# Designing a nanobody against the sulfur carrier protein ThiS

The nanobody covers a surface of Akkermansia ThiS made mostly of β-strands and loops, including the stretch leading into the C-terminal tail. Hydrophobic side chains lie there beside a pair of glutamates.

Target sequence: MAAQNDIMLNGTPYELAEPCSVSRLLELLNMNGNPVVVEHNGAALLPQDFSQATVSPGDRVEIVSIVAGG

Starting nanobody: QVQLVESGGGLVQPGGSLRLSCAASGFTFSTYLTGWFRQDPGKEREFVAALSPSGRLPAYADSVKGRFTISRDNAKNTLYLQMNNPKPEDTAVYYCARTKPGSPSFGRGNIAYWGQGTQVTVSS

Here is the predicted structure of the unmutated complex.
Amino acid sequence: MAAQNDIMLNGTPYELAEPCSVSRLLELLNMNGNPVVVEHNGAALLPQDFSQATVSPGDRVEIVSIVAGG
Amino acid sequence: QVQLVESGGGLVQPGGSLRLSCAASGFTFSTYLTGWFRQDPGKEREFVAALSPSGRLPAYADSVKGRFTISRDNAKNTLYLQMNNPKPEDTAVYYCARTKPGSPSFGRGNIAYWGQGTQVTVSS
């Protein structure tokens, strides 16, 4: 049953327990406090859109996070 | 096996331009977050730019924004860094880098593979 909610996250399968917002996905990745840029199914998202954008099975998500100094 | 081979480094005058290339092999280039770091002797490598697997989401260090452009050609397995208006402080060894599988972070601790580097020297 685990594979039915897979998304492609930066080109690698990532299993979700259920569809969720981009905001929630970032929390699951422990990245909710980081500066990030996100593309969801080919569309760049502004941070204000993260809570309304829903990630569902089969979606493609790209995330880029950088850390100062490294 | 994974290889990243940088080229295009050299001597450039301030205000000129230089394009670096990174040829990738041994992995499916189009599915990885990749980018560039640079290093002065005796210092830690510092982030320069990163680019999402699709090539549509760039991120830049503040010190290079508006001057450097990162791009990729997934059909040629090649990552690029266009360096416009370089300054003496851009002098460094530039490294192509690839993340660990599935990592969305381009922090130094998330890099699984490095190239051997290419020297860029910005003269007076």

All structures and outcomes here are computed predictions, not measurements. Numbering runs sequentially along each chain, without an antibody scheme. Mutations are always in the binder, and each mutant is compared with the parent sequence, meaning the best design so far.

## CDR2 and CDR3 along the target's C-terminal strand

The first mutant combines T31D, S52R and S105N. Ser52 in CDR2 hydrogen-bonds to target Glu62, while Thr31 in CDR1 and Ser105 in CDR3 only graze ThiS. The set is expected to hurt. No reliable pose emerges, but arginine may be too large for the serine's place, despite the favorable charge.

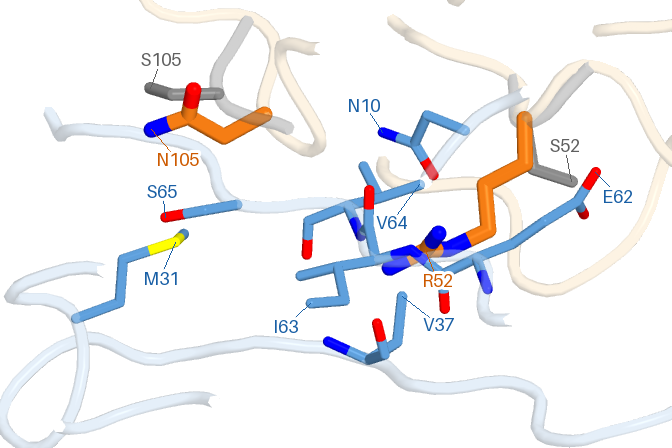
S52R and S105N are overlaid on the parent's pose near target Glu62 and Ser65, with old side chains gray, new ones orange and target residues blue. The close-ups each come from a single predicted structure, whose polar contacts are dashed; the text goes by what most predictions agree on, which may be fewer bonds.

Next come A59L, P104I and S105V. Ala59 in CDR2 touches target Ile66, Pro104 in CDR3 rests on target Met31 and Ile63, and Ser105 skims target Ser65 and Val67. The modelled interaction gets stronger, and this becomes the parent sequence. Leu59 spans target Val64 through Ile66, and Val105 meets target Met31 and Val67. Ile104 adds target Asn10 and Leu29 while keeping a backbone hydrogen bond to target Ser65. Fuller hydrophobic coverage is the likely reason, though no single mutation can claim it.

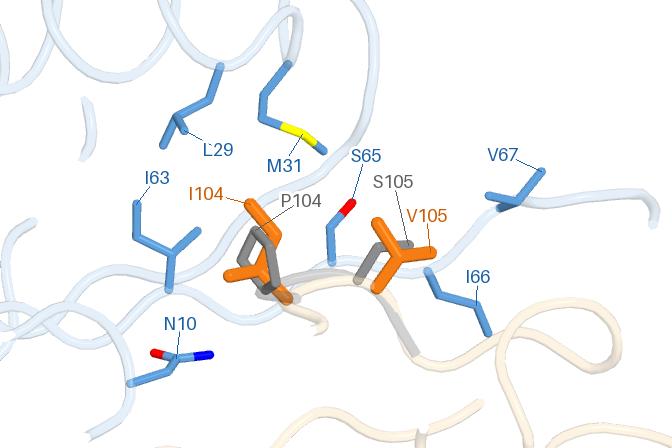
P104I and S105V appear with target Leu29, Met31, Ile63 and Val67.

S103A, I104Y and V105S replace those same CDR3 residues, plus Ser103, which brushes target Asn10. This mutant comes out far behind in the prediction. Tyr104 trades target Asn10 for Leu9, and Ser105 touches target Ser65 instead of Met31 and Val67. The ring may fit poorly, and serine probably leaves hydrophobic surface uncovered.

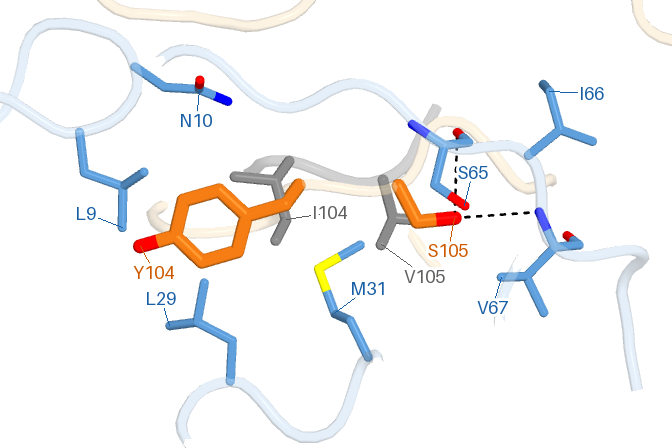
I104Y and V105S are shown among target Leu9, Met31, Ser65 and Val67.

T31S, P53L and G109E alter one residue in each CDR. Pro53 lies against target Asn10, Thr31 grazes it, and Gly109 has no lasting contact. The prediction is essentially unchanged, so the parent sequence stays. Leu53 also reaches target Glu62, but binder Ser52 and Ser54 lose hydrogen bonds to that glutamate as Ser54 gains one to target Glu39. Gains and losses may cancel.

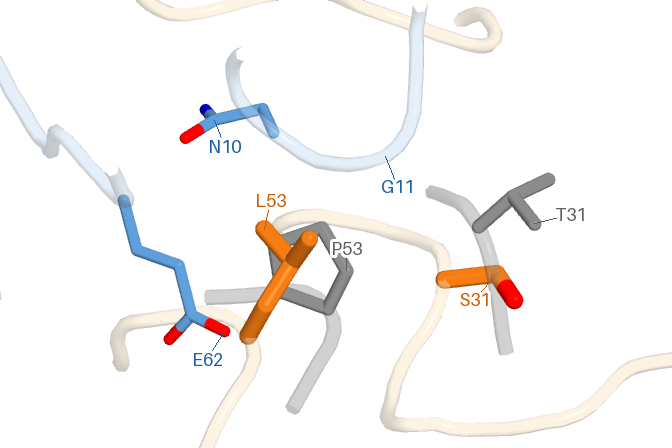
P53L and T31S are drawn beside target Asn10, Gly11 and Glu62.

## The patch around target Val64

With L33E, L59K and G102V, two leucines that cover target Val64 become charged, and a glycine near target Thr12 gains a side chain. The modelled interaction gets much weaker. There is no dependable pose to inspect, but placing charges against a hydrophobic patch is probably costly.

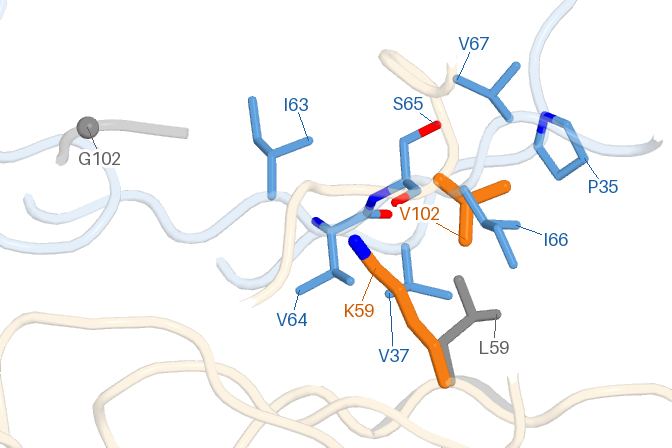
L59K and G102V are overlaid on the parent's pose, with target Val37, Val64 and Ile66.

L59T, G102Q and V105L revisit Leu59 and Gly102, along with Val105, which lies on target Met31 and Val67. Together they are expected to hurt. Gln102 reaches target Thr12 and Leu105 keeps the valine's partners, but Thr59 retains only target Ile66. Lost coverage of target Val64 and Ser65 is a plausible cause.

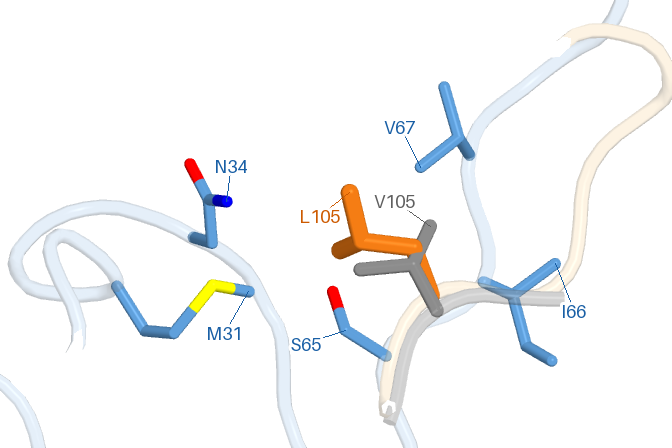
V105L is shown near target Met31, Ile66 and Val67.

## The strand face under CDR2 and the hollow under CDR3

P53N, R56K and L57F all fall in CDR2. Pro53 touches target Asn10, Arg56 forms a salt bridge with target Glu39, and Leu57 lies across target Val37, Val38, Glu39, Glu62 and Val64. The prediction puts this mutant far behind. Its placement is uncertain, but a rigid ring may not fit where leucine has so many neighbors.

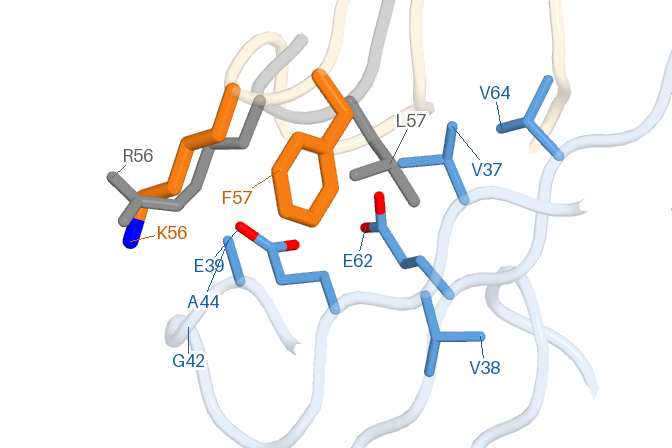
L57F and R56K appear with target Val37, Glu39, Glu62 and Val64.

Another mutant carries S52G, L57F and I104Y. It replaces that same leucine, the serine bonded to target Glu62, and the isoleucine among target Leu29, Met31 and Ile63. This is expected to hurt badly, and no trustworthy pose results. Crowding by the aromatic rings could contribute, as could the missing serine hydroxyl.

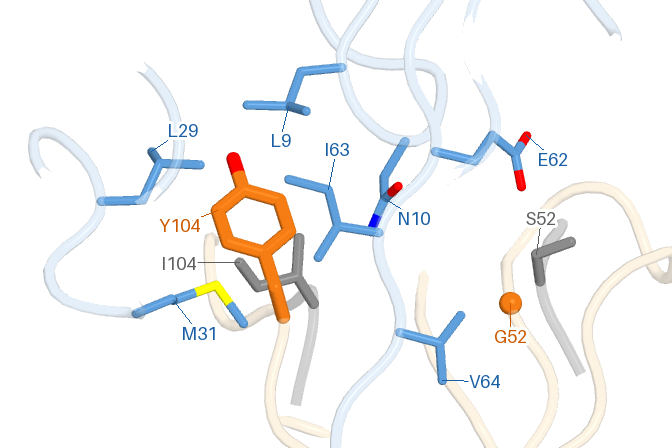
I104Y and S52G are drawn with target Leu29, Met31, Glu62 and Ile63.

L59A, I104Y and V105S change the side chains covering target Val64, Ile63 and Val67, respectively. The modelled interaction weakens. Tyr104 keeps the isoleucine's partners and adds target Leu9, but Ala59 reaches only target Ile66 and Ser105 makes just glancing contact. The larger ring apparently cannot make up for the smaller side chains.

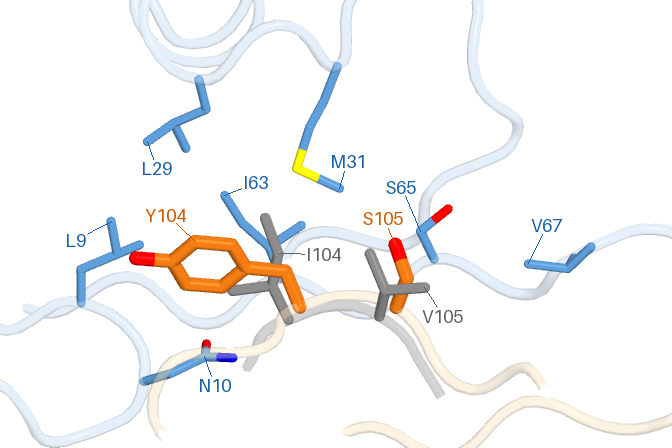
I104Y and V105S are shown beside target Leu9, Met31, Ile63 and Val67.

In P53E, L57R and I104Y, the tyrosine accompanies charged replacements for the proline on target Asn10 and the leucine on the strand face. The mutant comes out far behind in the prediction, with no settled pose. Arginine might seem suited to the nearby target glutamates, but the position also faces valines, which probably prefer leucine.

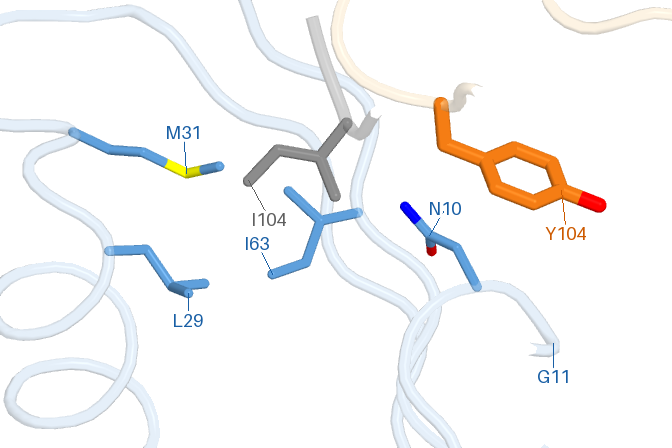
I104Y appears among target Asn10, Leu29, Met31 and Ile63.

I104T, F106L and R108V stay within CDR3. Ile104 sits in its hydrophobic hollow, Phe106 pairs its backbone with target Ser65, and Arg108 brushes target Gly70. The combination is expected to hurt. The backbone bonds survive, but Thr104 loses target Asn10 and Leu29 while gaining Leu9, and Val108 has no stable partner. Threonine may be too small and polar for the hollow.

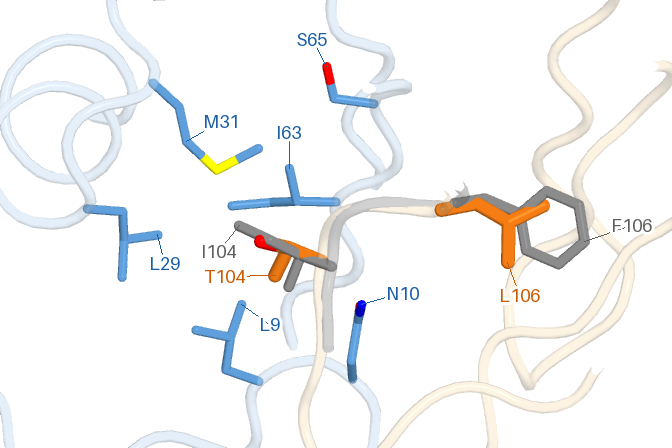
I104T and F106L are shown with target Leu9, Met31, Ile63 and Ser65.

## The turn at target Asn10 and its neighbors

P53L, P101L and G109E replace the proline on target Asn10 and two CDR3 residues without lasting contacts. This mutant comes out ahead in the prediction, and all three mutations carry forward. Leu101 now rests on target Thr12, Leu53 stays on target Asn10, and Glu109 grazes target Val67. Binder Ser52 and Ser54 again give up bonds to target Glu62, while Leu57 and Leu59 reach target Ala44 and Pro35, respectively. Because P53L and G109E made no net difference alongside T31S, Leu101 is the likeliest contributor, although it is not strictly isolated.

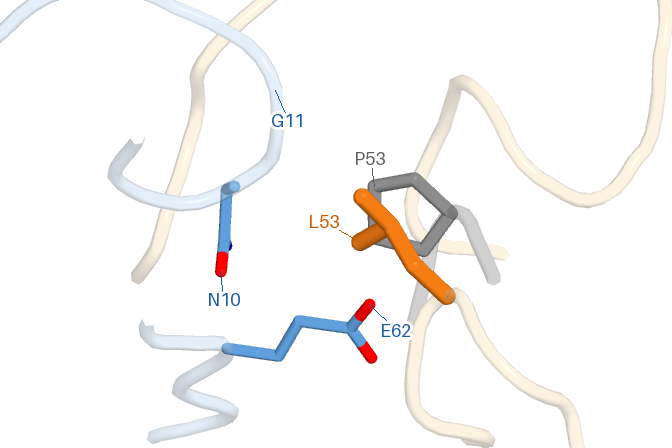
P53L is drawn next to target Asn10, Gly11 and Glu62.

L53P, R56T and I104Y follow. Leu53 touches target Asn10, Arg56 bonds to target Glu39 and the Gly42 backbone, and Ile104 contacts target Leu9, Asn10, Leu29 and Met31. The modelled interaction becomes far weaker. The serine bonds to target Glu62 return, but Thr56 offers target Glu39 only a hydrogen bond, and Tyr104 exchanges target Leu9 for Ile63. The lost salt bridge and the tyrosine's bulk are both suspects.

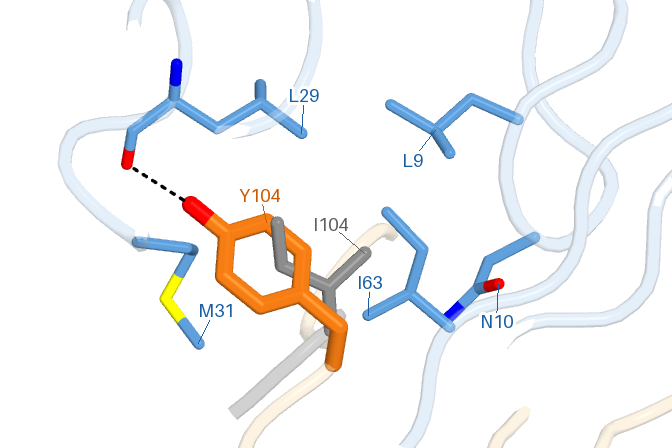
I104Y is shown with target Leu9, Asn10, Leu29, Met31 and Ile63.

L51M, L53Q and S103Q affect a leucine skimming target Val64, the leucine on target Asn10, and a serine whose backbone bonds to that asparagine. They are expected to hurt considerably. Gln53 gains a hydrogen bond to target Asn10, but Gln103 loses one, and Met51 makes no regular contact. CDR2 also releases target Ala44 and Pro35, suggesting a less favorable seating of the loop.

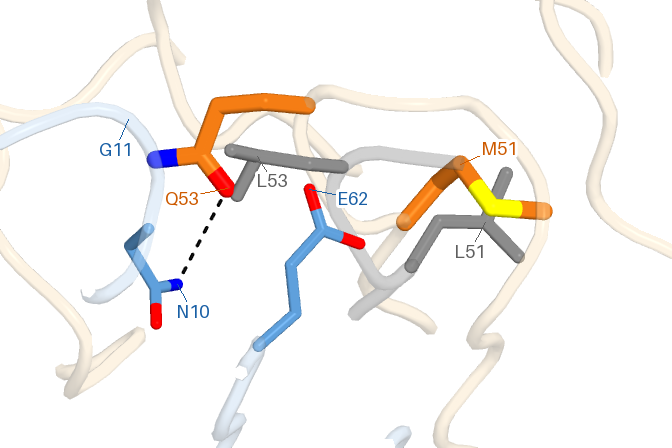
L53Q and L51M appear with target Asn10, Gly11 and Glu62.

L33R, L101E and F106V replace the leucines on target Val64 and Thr12 and the phenylalanine paired with target Ser65. The prediction leaves this mutant far behind and gives it no reliable pose. As with L33E, a charge facing target Val64 is a likely problem, though the other mutations may add to it.

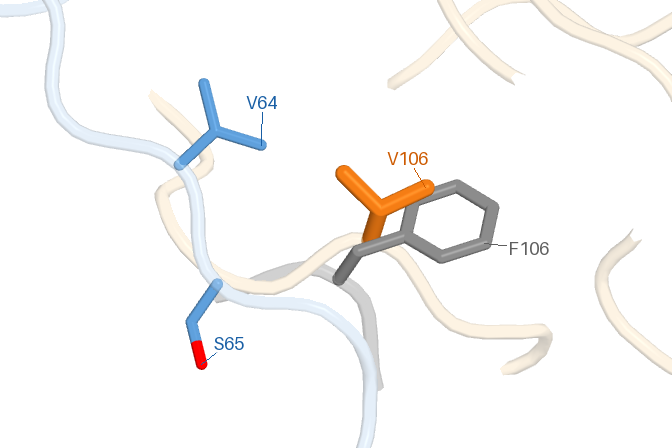
F106V is drawn beside target Val64 and Ser65.

## The rim and the target's tail

F29L, P58D and R108P lie outside the main contact area. Binder Pro58 only brushes target Val37, and binder Phe29 and Arg108 have no steady partners on ThiS. The set is expected to help and joins the parent sequence. None of the new residues holds a target contact, so direct interactions do not explain the gain. Loop shape may be involved, since binder Leu53 and Ser54 gain hydrogen bonds to target Glu62, although other contacts disappear.

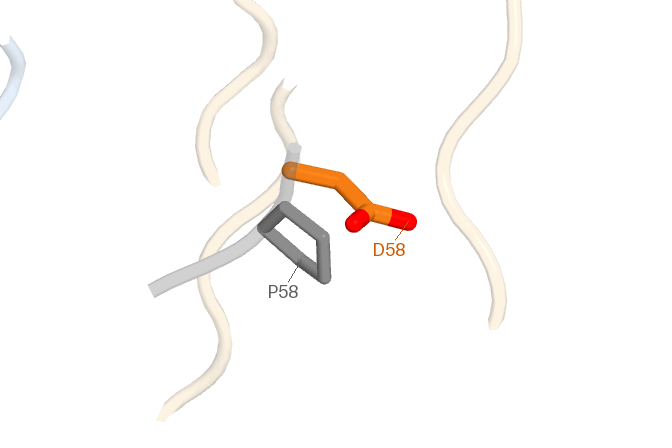
P58D is shown with no target residue close enough to draw.

L53P, S103A and V105S change two residues at target Asn10 and the valine now lying along target Ile66, Val67 and Ala68. The modelled interaction weakens sharply. Ala103 keeps its backbone bond, but Ser105 hardly engages the tail. Pro53, which has no backbone NH, loses the leucine's backbone bond to target Glu62. Either loss could matter.

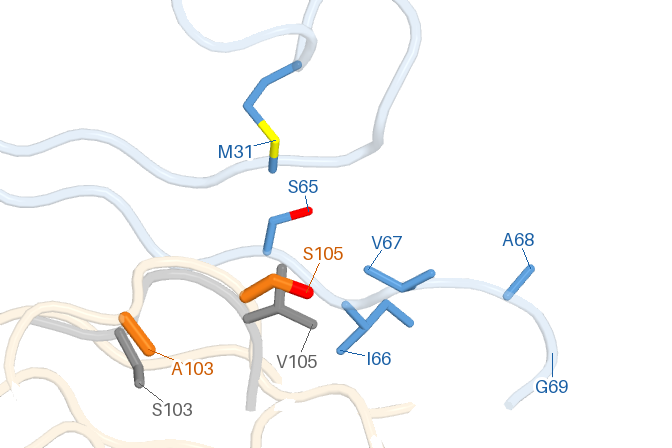
V105S and S103A appear with target Met31, Ile66, Val67 and Ala68.

R56S, L59A and V105S shorten the arginine paired with target Glu39, the leucine on target Val37, Val64 and Ser65, and the valine on the tail. This mutant falls far behind in the prediction. Ser56 manages a hydrogen bond to target Glu39, Ala59 touches only target Ile66, and Ser105 skims the surface. The cost probably reflects losing both charge pairing and hydrophobic contact.

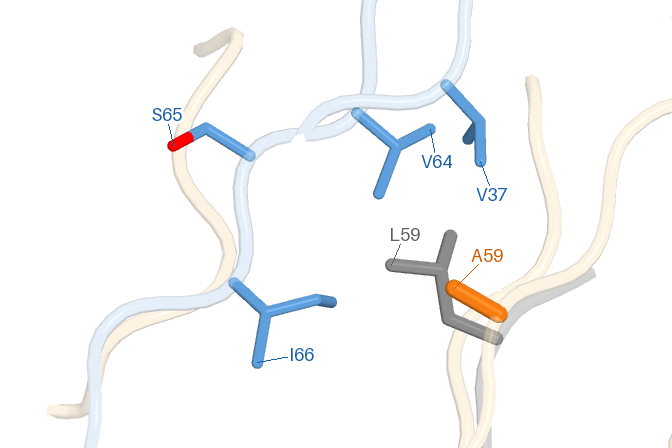
L59A is shown near target Val37, Val64, Ser65 and Ile66.

L33M, S103Q and F106V replace the leucine on target Val64 and the residues whose backbones bond to target Asn10 and Ser65. They are expected to hurt. All of those interactions persist, so the contacts explain little, although binder Leu59 does slip off target Val37.

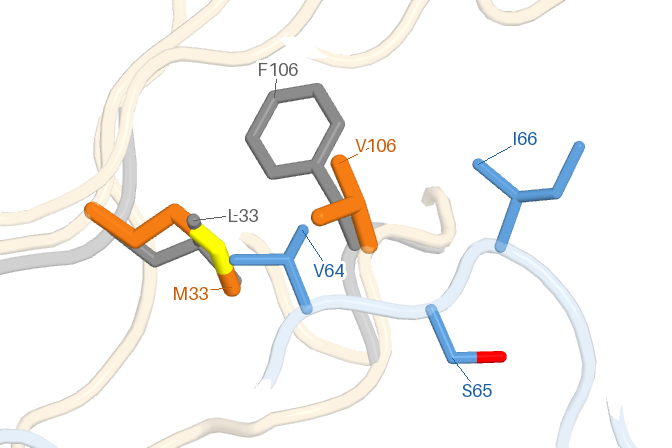
F106V and L33M are drawn with target Val64, Ser65 and Ile66.

## The whole interface

The best design carries F29L, P53L, P58D, A59L, P101L, P104I, S105V, R108P and G109E. It comes out far ahead of the starting nanobody in the prediction, with a confidently modelled interface.

Final sequence: QVQLVESGGGLVQPGGSLRLSCAASGFTLSTYLTGWFRQDPGKEREFVAALSLSGRLDLYADSVKGRFTISRDNAKNTLYLQMNNPKPEDTAVYYCARTKLGSIVFGPENIAYWGQGTQVTVSS

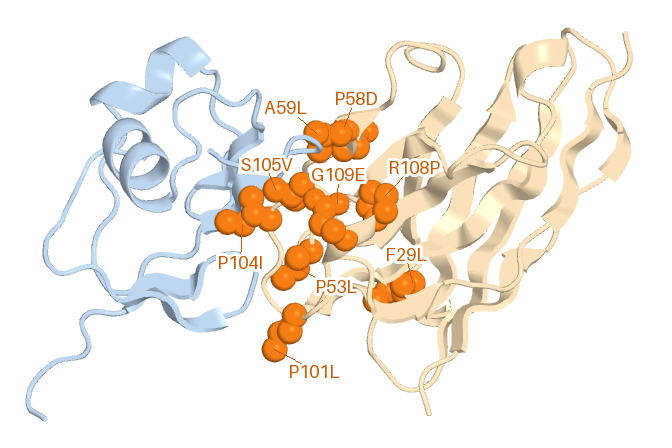
The final complex shows the target in pale blue and the binder in pale orange, with side chains that differ from the start as orange spheres.

The predictions favor medium-sized aliphatic side chains over the target's C-terminal strand and tail. Binder Leu33 and Leu59 cover target Val64, Ile104 sits on target Ile63, and Val105 follows target Ile66 through Ala68, with framework Phe47 also on target Ile66. Binder Leu57 covers the strand around target Val37, while Leu53 and Leu101 extend the footprint to target Asn10 and Thr12.

The favored polar contacts are binder Arg56 paired with target Glu39, binder Ser54 bonded to target Glu39 and Glu62, and CDR3 backbone bonds to target Asn10 and Ser65.

Because the mutations come in groups, advice on single positions remains an inference. With that limit, the predictions argue against charges at binder positions 33, 57 and 59, aromatic rings at 57 and 104, small residues at 59, serine at 105, and replacing Arg56, Ser103 or Phe106.